The starting design is a nanobody modelled against a DUF4258 domain-containing protein from Planctomycetia.

Target sequence: MPWFEFFWTPEIEQHVAEHGVTVEQFEYVVMTSVAREFSHSNSQNTVAKGYDQTGRWLICVYEMIDTMTVLPVTAYEPTEE

Starting nanobody: QVQLVESGGGVVQPGRSLRLSCAASGFTSDNAIMGWYRQAPGKQRELVAYINLRGGETRYADSVKGRFTISRDNSKNTMYLQMNSLKPEDTAVYYCARLDFGGGAYYYWGQGTQVTVSS

Here is the predicted structure of the unmutated complex.
């Protein structure tokens, strides 16, 4: 359960970096999140919410390829709703 | 105007092969990942394989490693899934998908093609 392998590609890494999120921040949030929910829109993604190592509140969206492998999708720091 | 069209599904005996094709049209960038998903009746859609368009890196679900191969033909905007050593548990509707980063992270889906593996 606590062990995840992350499959990063240059496209995904570049995409999350445009939102100011590093690979390390993304992985930290996904592995430590206390709030996970499944998205039902046009995808079957999991949304992990949590603080990164620097105290930023992040939303990290990913998909499980198998029981232990994460495909990162997007990440961002949410704005007020 | 973007479109993904799957083809190549059918009914085959266990141990045989099929090759699925996904023709992509209307997309203007290669900032994307493409993949194959499958959904058996009563189950959730699951990722089978994917390929990033820029680097050509591939990843497979454990259940298909060594049997399935994803590839693409750059000249035709077409992605393929070569399915060897098919088993009854591979029976599903197979969907082509594209995760596009051109305007955020957004999924596009084809309509699916049926693969049935039975005696």
């Amino acid at each position: 359960m606590p062990w995840f392998e992350f499959f990063w590609t240059p496209e995904i890494e570049q995409h999350v970096a445009e939102h100011g999120v590093t690979v390390e921040q993304f992985e930290y949030v996904v592995m430590t999140s206390v709030a996970r929910e499944f998205s039902h829109s046009n995808s079957q993604n999991t949304v992990a919410k949590g603080y990164d190592q620097t105290g930023r509140w992040l939303i990290c969206v990913y998909e499980m390829i198998d029981t232990m492998t994460v495909l990162p999708v997007t990440a961002y720091e949410p704005t007020e709703e | 105007q973007v479109q993904l069209v799957e083809s190549g599904g059918g009914v085959v005996q266990p141990g045989r092969s099929l090759r699925l094709s996904c023709a992509a049209s209307g997309f203007t960038s290669d900032n994307a990942i493409m993949g194959w998903y499958r959904q058996a009746p009563g189950k959730q859609r699951e990722l089978v394989a994917y390929i990033n368009l820029r680097g050509g890196e591939t990843r497979y679900a454990d259940s298909v490693k060594g049997r399935f191969t994803i590839s693409r033909d750059n000249s035709k905007n077409t992605m393929y899934l070569q399915m060897n050593s098919l088993k009854p548990e591979d029976t599903a509707v197979y969907y082509c998908a594209r995760l596009d980063f051109g305007g955020g992270a957004y999924y596009y889906w084809g309509q699916g093609t049926q693969v049935t593996v039975s005696s």

Numbering is sequential along each chain. The binder's CDR1 touches target Ile12, CDR2 reaches from Phe7 to Glu11, and CDR3 covers His15 and Val73. Framework residues Tyr37 and Leu47 meet target Glu63 and Ile65, respectively. All structures and effects on binding here are computed, not measured.

The binder's Ala105, in CDR3, rests against target His15, Val73 and Thr74. What does lengthening it with A105M do? The substitution is predicted to destabilize the complex. No reliable binding arrangement emerges, perhaps because methionine needs more room than is available.

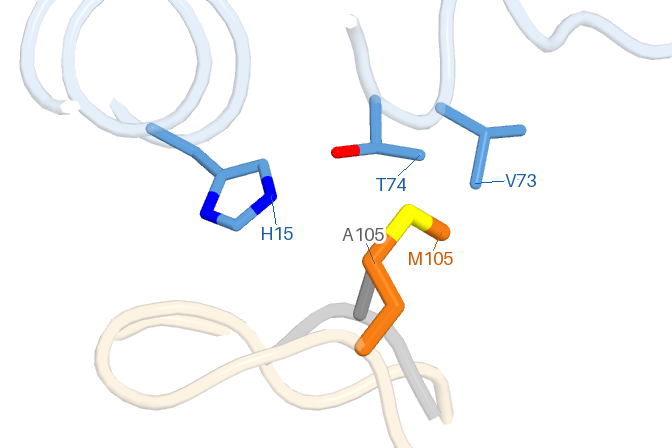
A105M overlaid on the earlier pose, with the old side chain gray, the new one orange, and target His15, Val73 and Thr74 blue. Throughout, dashed lines are the polar contacts of just the one model drawn; the text counts only contacts that most of the models share.

How about Y107T, replacing a CDR3 tyrosine that touches target Ser43 and hydrogen-bonds to Asn45 and Glu63? Strong destabilization is predicted, and the binder's placement becomes uncertain. Threonine keeps a hydroxyl but is probably too short to reach those partners.

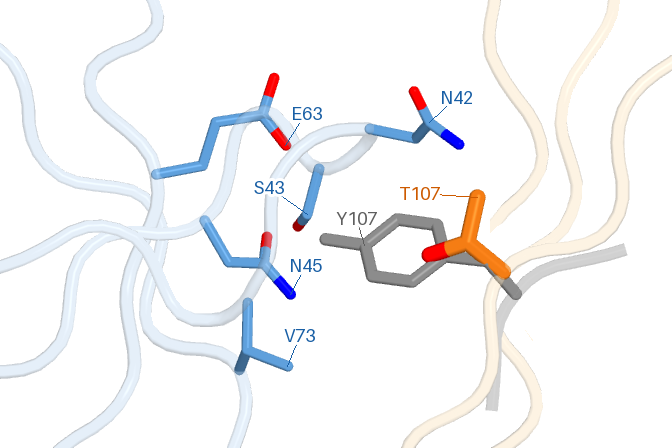
Y107T beside target Ser43, Asn45 and Glu63.

In CDR1, Ile33 contacts target Ile12, while CDR2's Glu57 only grazes Thr9 and Pro10. What follows from I33L+E57I? The pair is predicted to stabilize the complex greatly and becomes the current lead. Leu33 still meets Ile12, and Ile57 lies against target Phe7. Trading a charge for a hydrophobic contact plausibly helps, though neither substitution is tested alone.

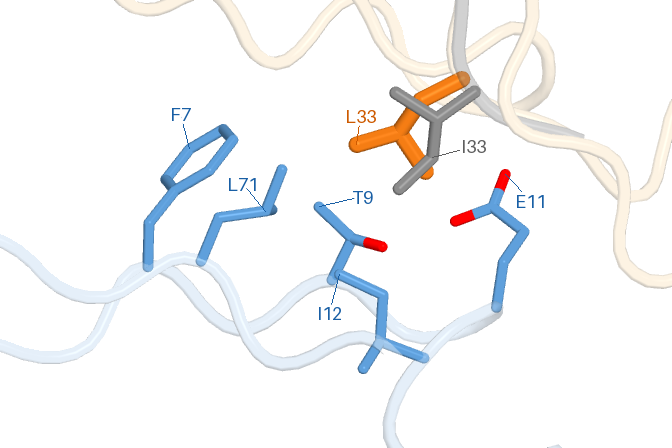
I33L among target Phe7, Thr9, Glu11, Ile12 and Leu71.

Arg54 in CDR2 leans on target Glu11 and shares a backbone hydrogen bond with it. Does R54I matter? It is predicted to destabilize the complex. Both interactions survive, while binder Tyr107 and Trp109 shift their contacts along the target's Asn42 loop. Losing a positive charge near the glutamate may be the cost.

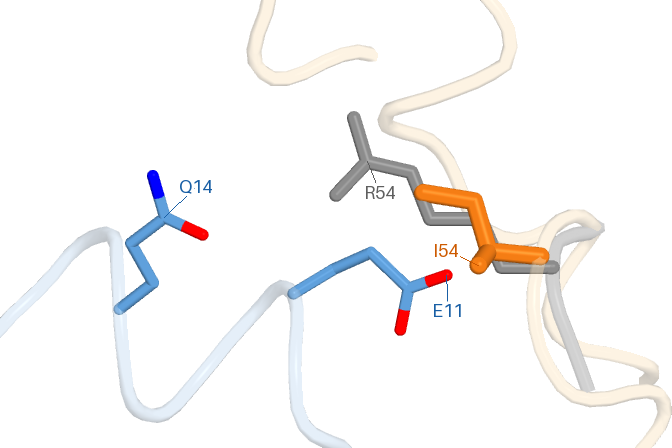
R54I with target Glu11 and Gln14.

What if N52S shortens the CDR2 asparagine that touches target Thr9 and Glu11 and hydrogen-bonds to the latter? Predicted stability is essentially unchanged, so the current lead keeps Asn52. Serine retains the hydrogen bond but packs only against Thr9. Binder Leu33 and Leu53 gain contacts with Glu11, possibly offset by losses elsewhere, including Ala105's contact with target Val73.

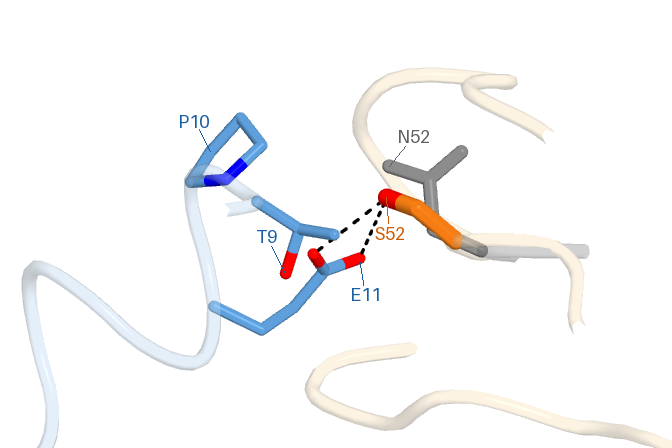
N52S next to target Thr9, Pro10 and Glu11.

The binder's Tyr50, also in CDR2, sits against target Leu71. How does Y50D fare? It is predicted to destabilize the complex severely, leaving no dependable pose. A short, charged side chain is presumably a poor replacement for a ring covering hydrophobic surface.

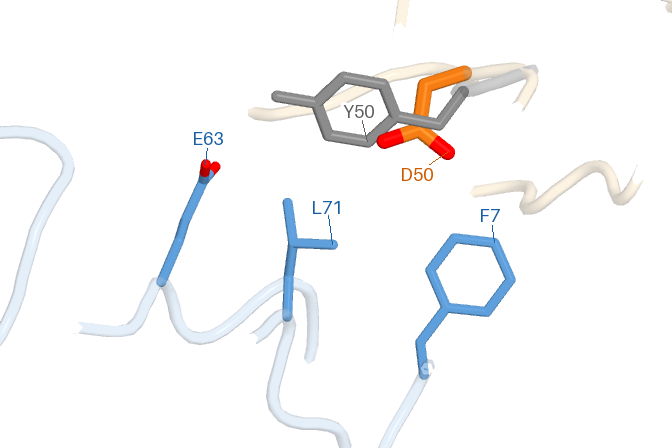
Y50D overlaid on the earlier pose, near target Phe7, Glu63 and Leu71.

In the current lead, Ala105 touches target His15 and Val73. What does an aromatic ring do there, in A105Y? The prediction is a large destabilization, with the binder's position unresolved. As with methionine, crowding is a likely cause.

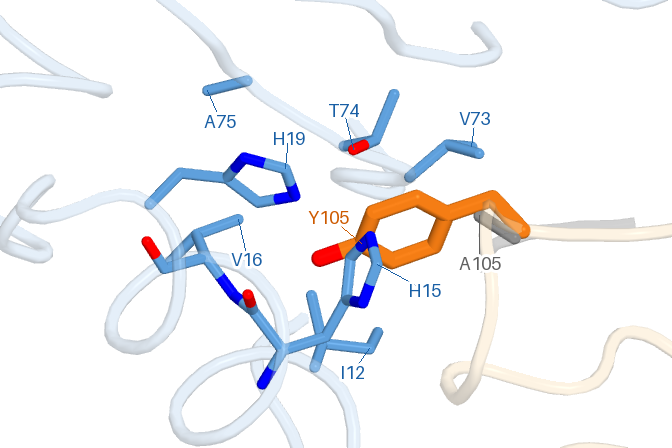
A105Y superimposed on the earlier pose, with target His15, His19, Val73 and Thr74.

What happens with N52D+L99F, which alters both the binder's hydrogen bond partner for target Glu11 and a CDR3 leucine resting on target Val73? Together they are predicted to destabilize the complex sharply, and no trustworthy pose results. Aspartate might repel Glu11, or phenylalanine might crowd Val73, but this trial cannot separate the two.

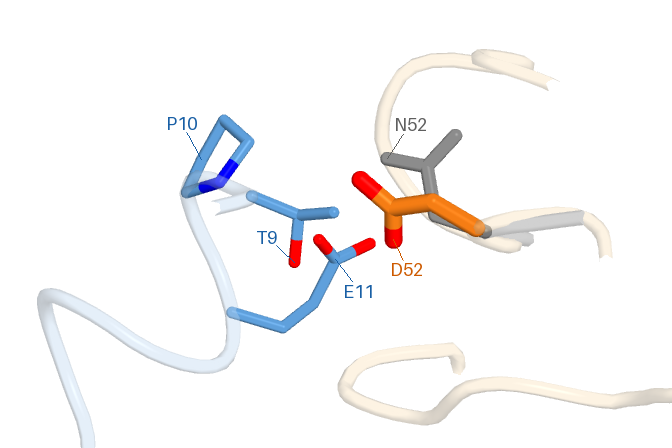
N52D laid over the earlier pose, beside target Thr9, Pro10 and Glu11.

Arg59 in CDR2 contacts target Phe7, Ile65 and Thr69, hydrogen-bonds to Thr69 and forms a salt bridge with Asp66. Does R59K make a difference? The complex is predicted to be about as stable as before, and the current lead stands. Lysine loses Thr69 but keeps the other partners, suggesting that the Thr69 interaction contributes little.

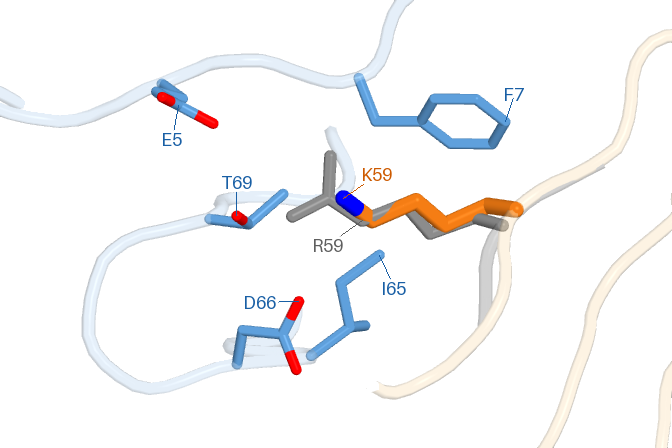
R59K with target Phe7, Ile65, Asp66 and Thr69.

And A105D, which puts a charge where the binder's alanine meets target His15 and Val73? This is predicted to destabilize the complex heavily. The binder cannot be placed with confidence, perhaps because aspartate both adds bulk and must shed water beside a valine.

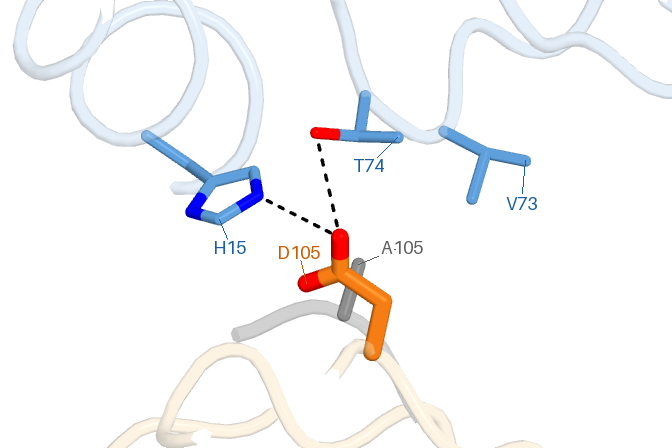
A105D facing target His15, Val73 and Thr74.

Binder Asn52 still touches target Thr9 and hydrogen-bonds to Glu11. What comes of N52L, similar in size but nonpolar? A large loss of stability is predicted, with no convincing pose. Leucine cannot offer the side-chain hydrogen bond that asparagine and serine both make, which probably leaves Glu11 poorly satisfied.

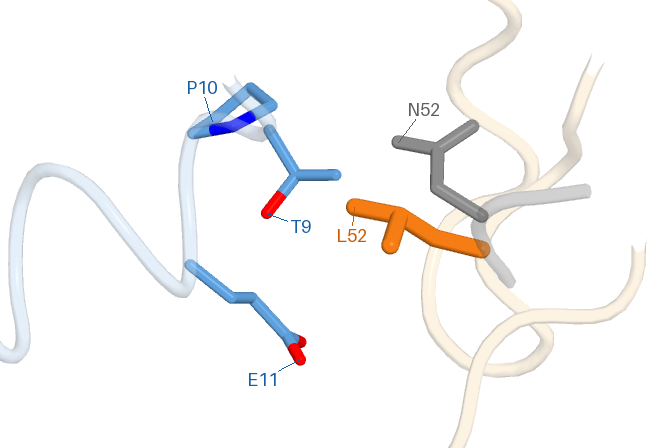
N52L near target Thr9, Pro10 and Glu11.

How does the complex respond to R59T, given that the binder's arginine reaches target Phe7, Ile65, Asp66 and Thr69? The substitution is predicted to stabilize it and joins the current lead. Threonine keeps only Phe7 and Ile65, giving up the salt bridge and hydrogen bond. Contacts alone do not explain the gain, though a compact side chain may cost less to immobilize than arginine or lysine.

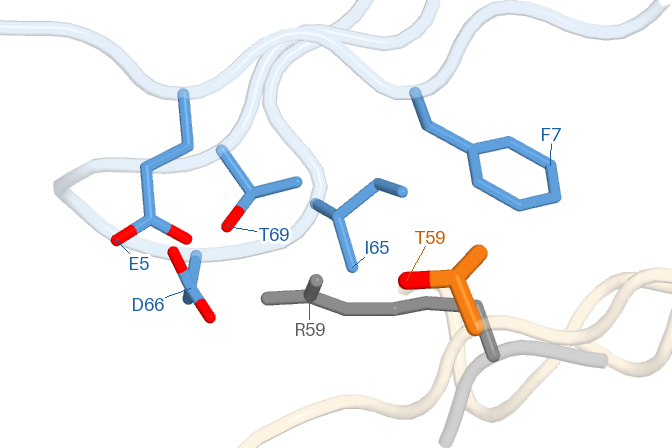
R59T among target Phe7, Ile65, Asp66 and Thr69.

Now binder Ala105 touches only target His15, while Tyr107 contacts Asn42, Asn45 and Val73 and hydrogen-bonds to Asn45 and Glu63. Where does A105H+Y107S take the design? It is predicted to destabilize the complex greatly, and the pose is unreliable. Either substitution could be responsible, since enlarging 105 and shortening 107 each fare poorly alone.

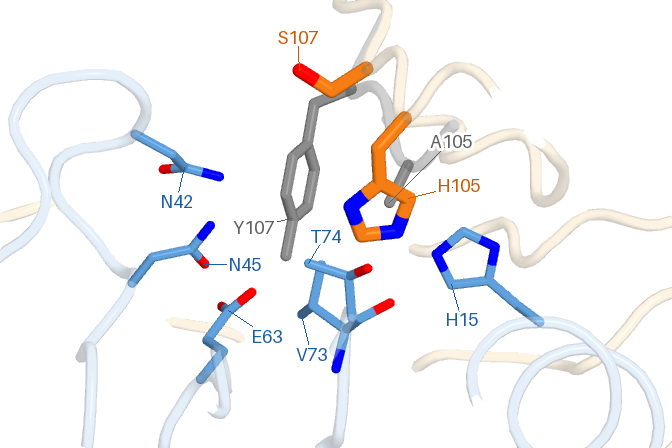
A105H+Y107S overlaid on the earlier pose, with target His15, Asn45, Glu63 and Val73.

With Thr59 in place and Asn52 still contacting target Thr9 and Glu11, what does N52S do? This time it is predicted to stabilize the complex, and it is carried forward. Serine keeps the Glu11 hydrogen bond, binder Leu53 adds one through the backbone, and Leu33 and Ile57 settle onto target Thr9. The smaller residue may let its neighbours approach, here without the losses seen earlier.

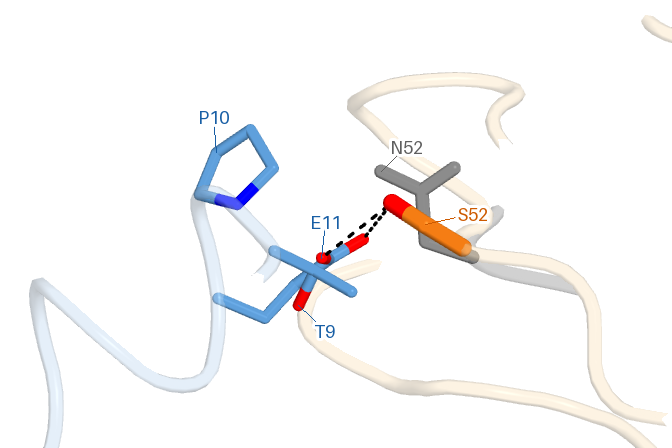
N52S alongside target Thr9, Pro10 and Glu11.

The binder's Leu33 now nestles against target Thr9, Glu11 and Ile12. What is the effect of L33H? Pronounced destabilization is predicted, without a well-defined pose. A polar, flat ring probably suits the surface around Ile12 less well than leucine or isoleucine does.

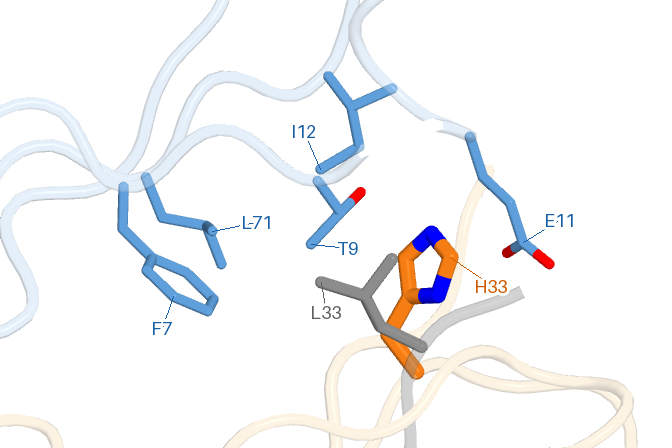
L33H superimposed on the earlier pose, near target Thr9, Glu11 and Ile12.

What about T58L, at a CDR2 position that merely brushes target Phe7? It is predicted to destabilize the complex. Leucine makes just as little contact, so the interface offers no clear explanation.

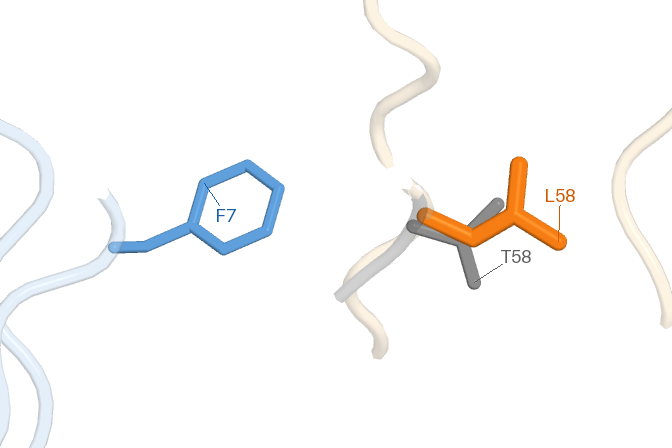
T58L with target Phe7.

Binder Thr59 lies against target Phe7 and Ile65, and CDR3's Phe101 against Glu11, Ile12 and His15. How does T59R+F101Y compare? The combination is predicted to destabilize the complex strongly. Arginine regains Asp66 and Thr69, tyrosine trades Glu11 for packing and a backbone hydrogen bond at target Val73, and binder Ile57 loses Thr9. The added polar bonds may not repay the cost of burying their groups, although neither substitution's share is isolated.

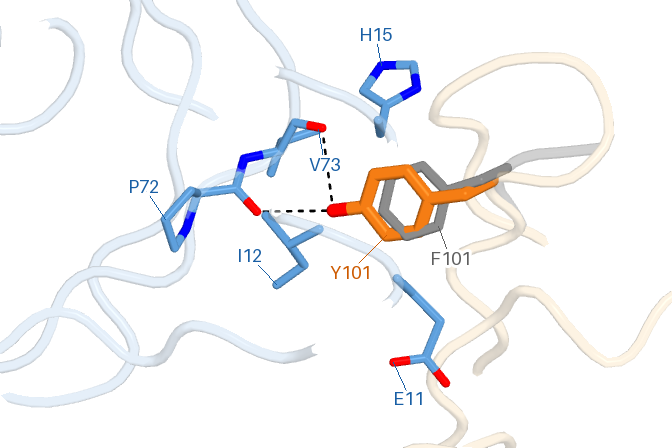
F101Y beside target Glu11, Ile12, His15 and Val73.

The best design overall carries I33L+N52S+E57I+R59T. Its interface is confidently modelled, and its complex is predicted to be far more stable than the starting one.

Final nanobody: QVQLVESGGGVVQPGRSLRLSCAASGFTSDNALMGWYRQAPGKQRELVAYISLRGGITTYADSVKGRFTISRDNSKNTMYLQMNSLKPEDTAVYYCARLDFGGGAYYYWGQGTQVTVSS

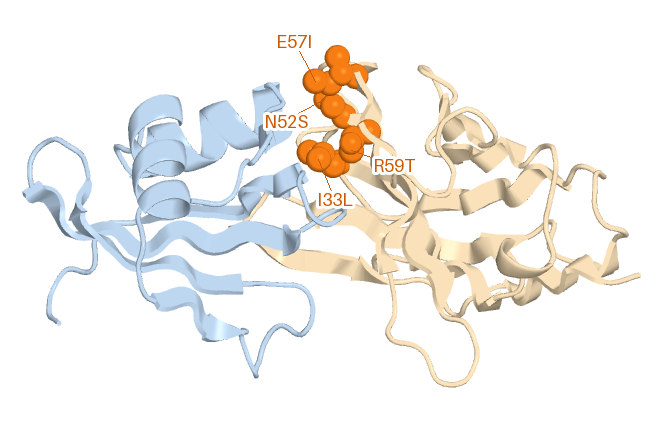
The whole final complex, with the target pale blue, the binder pale orange and side chains that differ from the start as orange spheres.

Against this target, the predictions favor close, uncharged packing across Phe7, Ile12, Ile65 and Leu71, supplied by binder Leu33, Tyr50, Ile57, Thr59 and Phe101. Around target Glu11, they favor a small hydrogen bond donor at binder position 52, backbone bonds from 53 and 54, and arginine over isoleucine at 54. In CDR3, they prefer a tiny alanine at 105 facing target His15, and a tyrosine at 107 long enough to reach Asn45 and Glu63.

They disfavor bulk or charge at 105, shortening 107, aspartate at 50, histidine at 33, and leucine at 52 or 58. An extra salt bridge does not guarantee better predicted binding, and a substitution that is neutral in one design can help once another position changes.